# Refining a helical binder for a plant Gnk2 domain

An arginine on a loop stands out at this site, offering charge and hydrogen bonds beside strands rich in aromatic and aliphatic side chains. It belongs to the target, a Gnk2-homologous domain of cysteine-rich receptor-like protein kinase 46 from Arabidopsis thaliana.

Target sequence: VSHQDTKICASDKEKSAEFKGLVKEVTKSIVEAAPYSRGFSVAKMGIRDLTVYGLGVCWRTLNDELCKLCLADGALSVTSCLPSKEGFALNAGCYLRYSNYTF

Starting binder: SERYIADVRKLFGKHAEKVIAAKGGEKSKAQIERFKRKVEVKFKEFEARAKEPNITDFGIAEATLDYLEDHHAVVVEFVN

Folding the sequences together gives this model.
């Protein structure tokens, strides 16, 4: 089955200079953790009054390597949304998002 | 969590439309409508879970994973 990769970036932008770095750290944490956490991970990281929230999930049938590769691709995809305050990627086998607000 | 739920609907809806664009030419109108209906049913199951009072971040993640897998199954059925 062919899944069409899909990405959405919010139109709202986060102006803080630290935001890009936090998003990259949050998505990295998710990519590294989710394969070993039953296929999903939630992370948040903050500095001062800025907090970045992230969520990553993989099909339970993906092995650890495929889940990591899928989420890593999703992380690159949503990074292209920056400085949007939220980005979401749906790839074949996984889903990744970041935002500056909680779920 | 209402914003998150709306975002999930938008993202997976966009994906469903891409699937229809790629494969819908091989399908009847009835098959396409059935596909859309099944995707909506699975989204509504996700939405109900995501709206539960006191749901945790991990609960949202698990509901999302379940929907991700359900959505895939519906897509496979449509494509095959």

This 80-residue minibinder meets the target through helices 1 and 3. Each round makes replacements in the reference, the best design so far. All structures and outcomes are computed, and none has been confirmed by experiment.

## Round 1: Asp57Trp

With Asp57Trp, affinity is expected to decrease. On helix 3, aspartate lies against target Val42 and Phe103. Tryptophan keeps Val42, reaches Ala43, Lys44 and Tyr53, and hydrogen-bonds to Thr102, but leaves Phe103. The wider reach may not repay losing that contact and the negative charge.

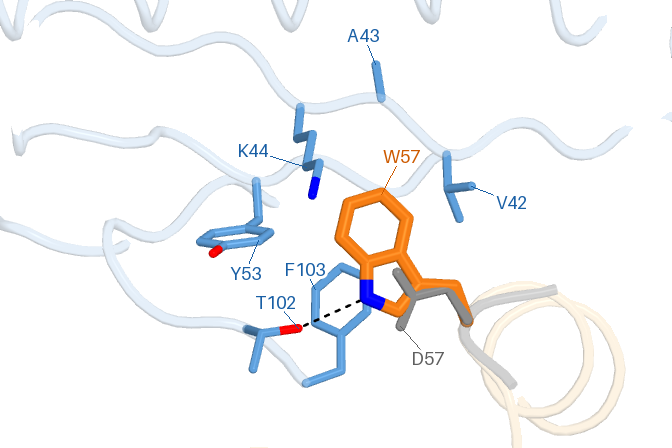
Asp57Trp, with the old side chain gray, the new one orange, and target residues including Val42, Lys44 and Phe103 blue. Throughout, dashed lines are the polar contacts of just the one model drawn; the text goes by what most predictions agree on, which may be fewer bonds.

## Round 2: Phe12Gly/Leu68Tyr

Once Phe12Gly/Leu68Tyr is introduced, the modelled interaction weakens. Glycine gives up the phenylalanine's hold on target Leu90 and Tyr95. The new tyrosine reaches both from helix 3, but abandons the leucine's contacts with target Val57 and Cys94, so it may cover one patch at another's expense.

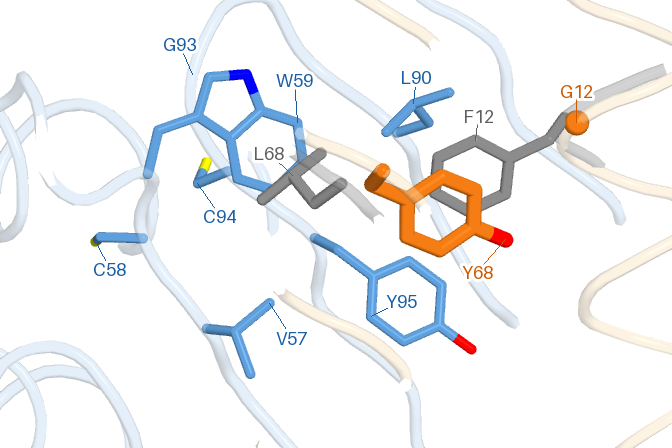
Phe12Gly/Leu68Tyr near target Val57, Trp59, Leu90 and Tyr95.

## Round 3: Leu65Gln

Leu65Gln yields a large predicted affinity gain. Like leucine, this helix 3 glutamine rests against target Val57 and Arg60, but it adds hydrogen bonds to Arg60 and to the backbone of Arg38 and Cys58. Its amide probably satisfies polar groups that leucine could only cover. This variant becomes the reference.

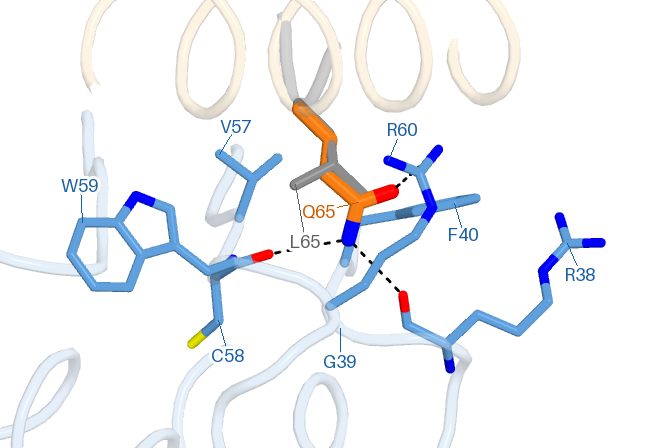
Leu65Gln among target Arg38, Val57, Cys58 and Arg60.

## Round 4: Lys14Phe

The binder with Lys14Phe is predicted to be much weaker than the reference. Both side chains touch target Thr6 and Ile8 from helix 1, but only lysine hydrogen-bonds to the backbone of target Lys7. The ring's lack of a donor likely explains the cost.

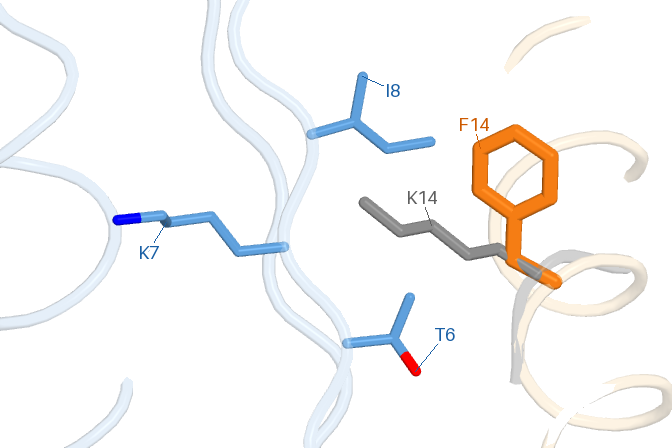
Lys14Phe beside target Thr6, Lys7 and Ile8.

## Round 5: Phe12Leu/His72Tyr

With Phe12Leu/His72Tyr, affinity is expected to fall sharply. Leucine retains target Leu90 but loses Tyr95, while tyrosine keeps the histidine's contact with target Trp59 and adds Leu90. The lost aromatic pairing is a plausible cause, though either replacement could be responsible.

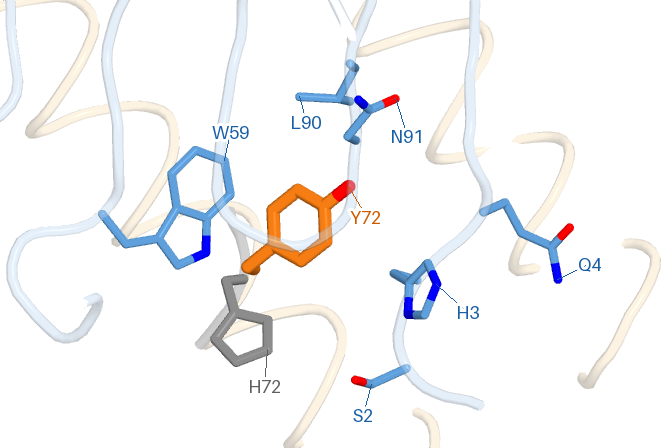
His72Tyr near target Trp59 and Leu90.

## Round 6: Arg3Leu/Phe12Gln

Introducing Arg3Leu/Phe12Gln greatly weakens the modelled interaction. Early in helix 1, leucine still touches target Tyr101 but cannot reproduce the arginine's salt bridge to Glu86. Glutamine holds neither target Leu90 nor Tyr95, so both charge pairing and hydrophobic burial may suffer.

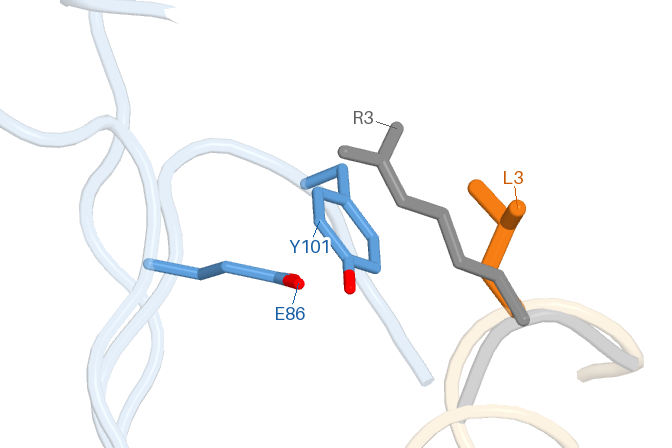
Arg3Leu with target Glu86 and Tyr101.

## Round 7: His15Tyr/Glu62Met

His15Tyr/Glu62Met brings a predicted affinity loss. On helix 1, tyrosine keeps the histidine's contact with target Leu90 but drops Gln4. On helix 3, methionine meets target Phe40 as glutamate did, while binder Thr64 slips away from target Val57. These small shifts identify no clear cause.

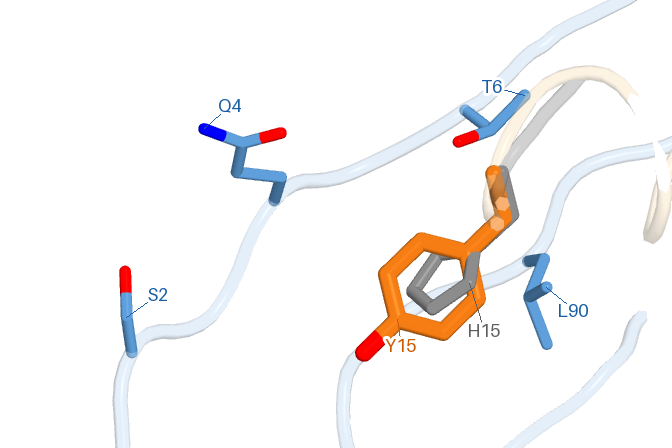
His15Tyr near target Gln4 and Leu90.

## Round 8: Arg3Lys

The binder with Arg3Lys is comparable to the reference in predicted strength. Lysine preserves the salt bridge to target Glu86 and the contact with Tyr101, suggesting that either long, positive side chain serves. The reference keeps arginine.

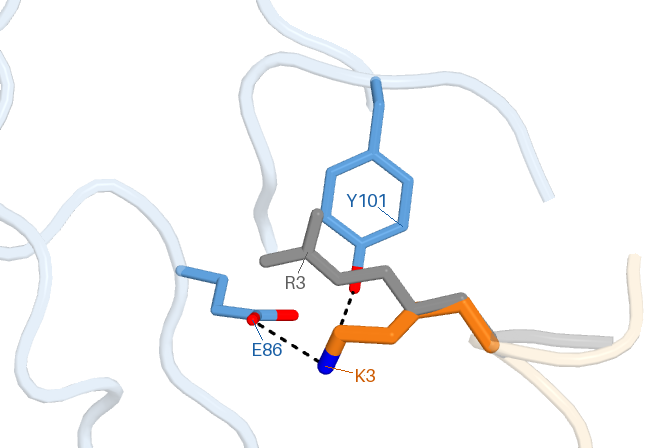
Arg3Lys with target Glu86 and Tyr101.

## Round 9: Tyr4Leu/Phe12Ser

With Tyr4Leu/Phe12Ser, affinity is expected to drop steeply. Leucine keeps target Arg97 and Phe103 but trades Tyr95 for Leu55, and serine finds no lasting partner. Both helix 1 positions thus release target Tyr95, which may be costly. Binder Arg3 also loses its salt bridge.

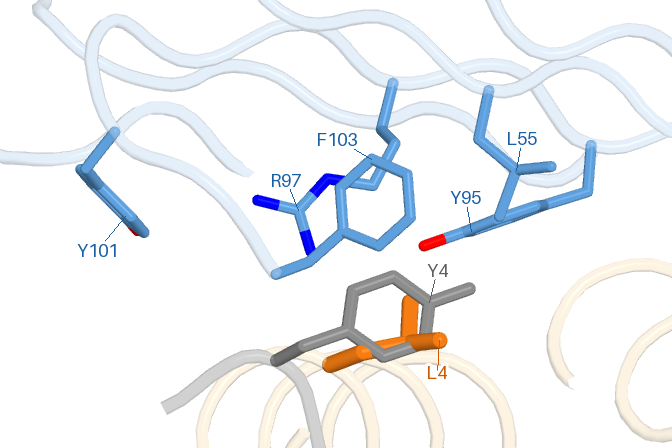
Tyr4Leu among target Leu55, Tyr95, Arg97 and Phe103.

## Round 10: Phe12Trp/Ala61Ile

Once Phe12Trp/Ala61Ile is in place, the modelled interaction weakens greatly. Each position keeps its target partners: Leu90 and Tyr95 for tryptophan, Phe40 and Leu55 for isoleucine. However, binder Asp57 parts from target Val42 and Phe103, hinting that added bulk displaces that end of helix 3.

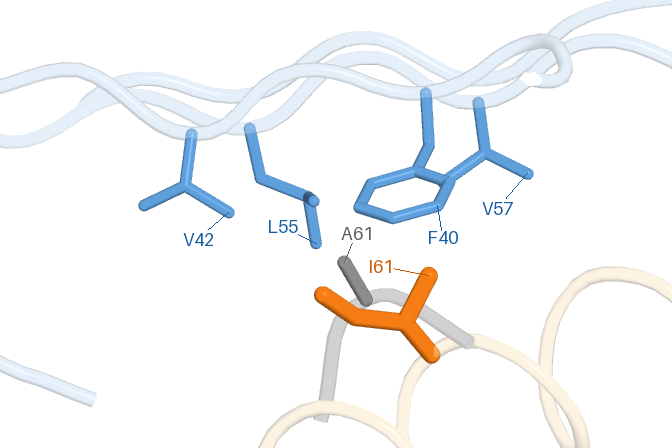
Ala61Ile facing target Phe40 and Leu55.

## Round 11: Glu69Asp

Glu69Asp leaves predicted affinity about level. The shorter acid on helix 3 loses target Trp59 but keeps the salt bridge to Arg60 and the hydrogen bond to its backbone, which appear to matter more. Glutamate stays.

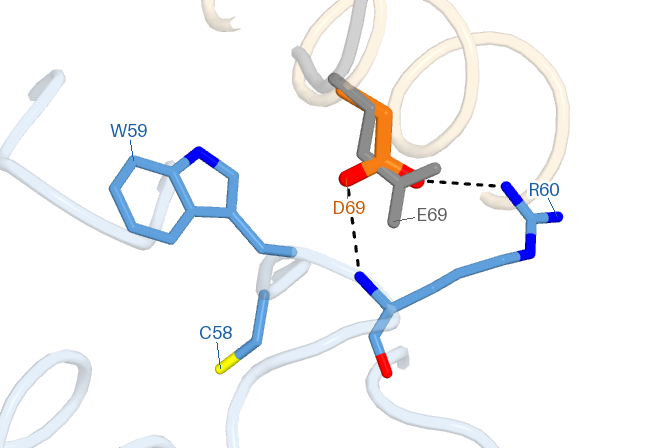
Glu69Asp beside target Trp59 and Arg60.

## Round 12: Leu11Phe/Gln65Asp

The binder with Leu11Phe/Gln65Asp is predicted to be far weaker than the reference. Its placement is too uncertain for contacts to explain why. Phenylalanine might crowd the leucine's niche around target Ile8, Phe88 and Leu90, and aspartate lacks glutamine's reach and hydrogen-bond donor.

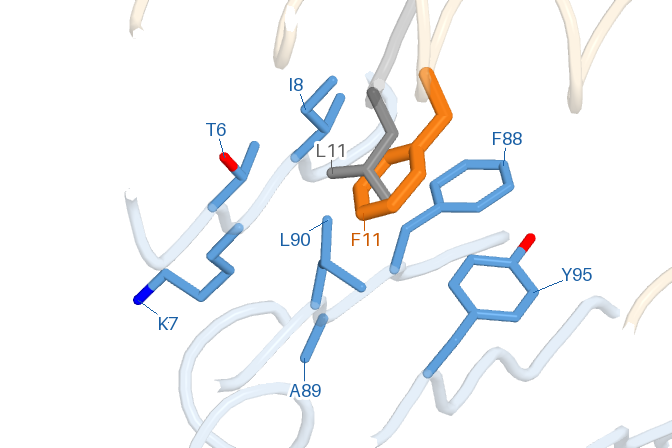
Leu11Phe with target Ile8, Phe88, Leu90 and Tyr95.

## Round 13: Leu11Met/Phe58Asp

With Leu11Met/Phe58Asp, affinity is expected to increase. Flexible methionine keeps the leucine's target neighbours except Ala89. On helix 3, aspartate touches target Phe40 as phenylalanine did, and binder Glu62 gains a salt bridge to target Arg60. Extra negative charge may suit this region, but neither replacement is tested alone. Both enter the reference.

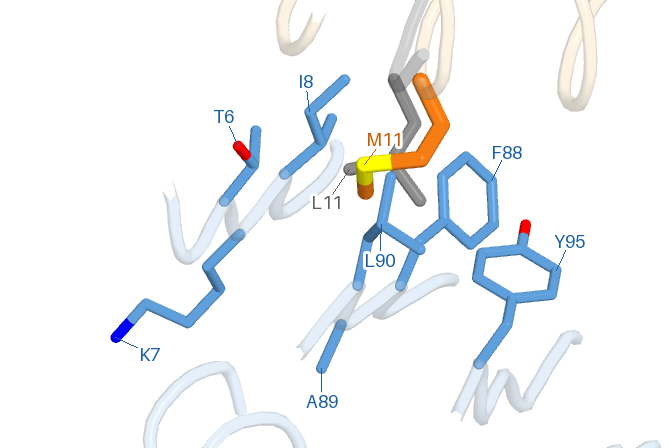
Leu11Met among target Ile8, Phe88, Ala89 and Leu90.

## Round 14: Arg3Lys/Ser28Thr

After Arg3Lys/Ser28Thr, the modelled interaction persists at about the same strength. Lysine again pairs with target Glu86, and binder loop position 28 has no stable partner before or after. Binder Glu62 adds a salt bridge to target Arg38 without evident benefit. Neither replacement is kept.

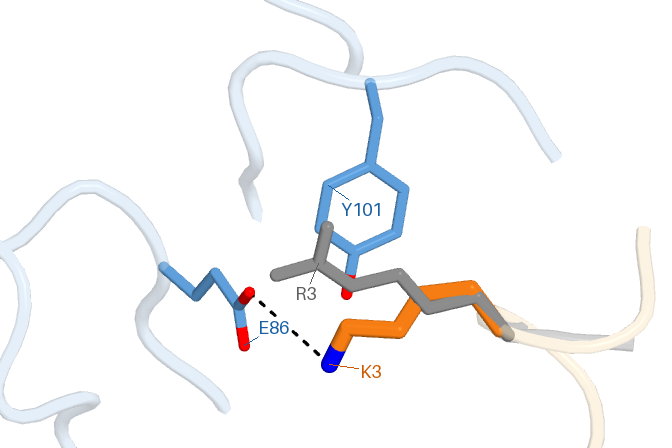
Arg3Lys beside target Glu86 and Tyr101.

## Round 15: Asp7Val/Gln65Ile

Asp7Val/Gln65Ile produces a large predicted affinity loss. On helix 1, valine removes a like charge near target Glu86, but also the salt bridge to Arg97 and hydrogen bond to Tyr101. Isoleucine touches target Phe40 and Val57 without glutamine's hydrogen bonds. Nonpolar contact seems a poor substitute for these polar links.

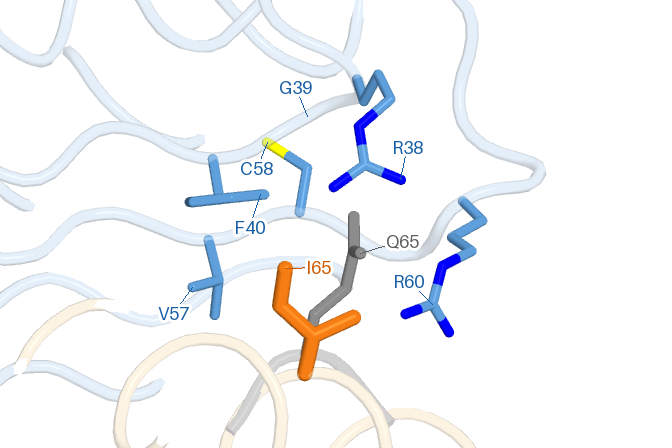
Gln65Ile near target Phe40, Val57 and Arg60.

## Round 16: Met11Ile/Ala48Lys

The binder with Met11Ile/Ala48Lys is predicted to be stronger than the reference. Isoleucine meets the same target residues as methionine, position 48 on helix 2 makes no lasting contact, and binder Glu62 gains a salt bridge to target Arg38. That bridge brought no gain in round 14, so the contacts leave the result unexplained, although a stiffer, branched side chain may fit better. Both replacements carry forward.

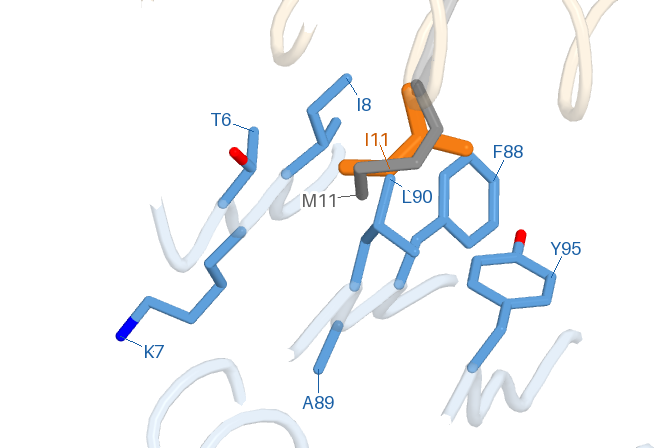
Met11Ile among target Ile8, Phe88, Leu90 and Tyr95.

## Round 17: Gln65Tyr/Val76Trp

With Gln65Tyr/Val76Trp, affinity is expected to decrease greatly. Tyrosine spreads over target Gly39, Phe40, Val57, Cys58 and Arg60 but makes none of glutamine's hydrogen bonds. Binder position 76 has no stable target contact either way, so the missing bonds are the likelier cause.

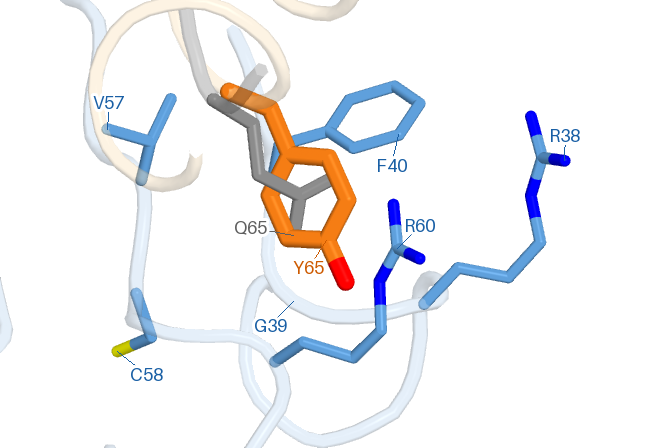
Gln65Tyr near target Phe40, Val57, Cys58 and Arg60.

## What the target wants

The best design comes from round 16. It carries Leu11Ile/Ala48Lys/Phe58Asp/Leu65Gln and is predicted to bind far better than the start, with a confidently modelled interface.

Final binder: SERYIADVRKIFGKHAEKVIAAKGGEKSKAQIERFKRKVEVKFKEFEKRAKEPNITDDGIAEATQDYLEDHHAVVVEFVN

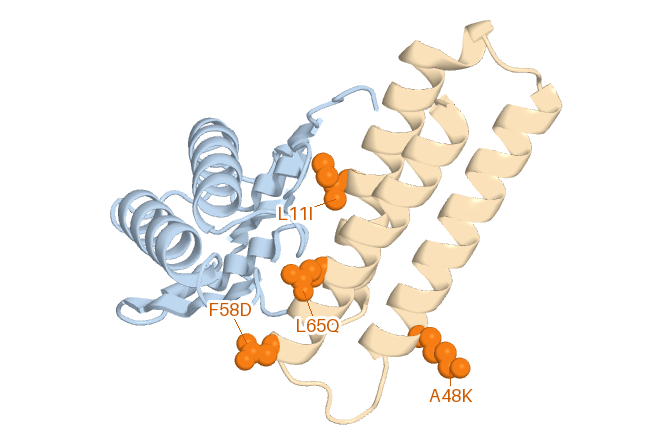
The final complex, with the target pale blue, the binder pale orange, and side chains that differ from the start as orange spheres.

On helix 3, the predictions favor glutamine at binder position 65, bonding to the target's backbone and Arg60, with acids at 62, 66 and 69 around that arginine. Small Ala61 and aliphatic Leu68 of the binder cover the neighbouring strands.

On helix 1, they favor a nonaromatic hydrophobic residue at 11 and phenylalanine at 12, over target Leu90 and Tyr95, although both positions changed only alongside others. Binder Tyr4 and Asp7 extend the interface toward target Arg97. Either arginine or lysine suits binder position 3, and lysine at 14 supplies a bond to the target's backbone.

The predictions argue against trading hydrogen bonds or salt bridges for hydrophobic surface, and against extra aromatic bulk: every variant that introduces a new aromatic side chain fares worse, even when it touches more of the target.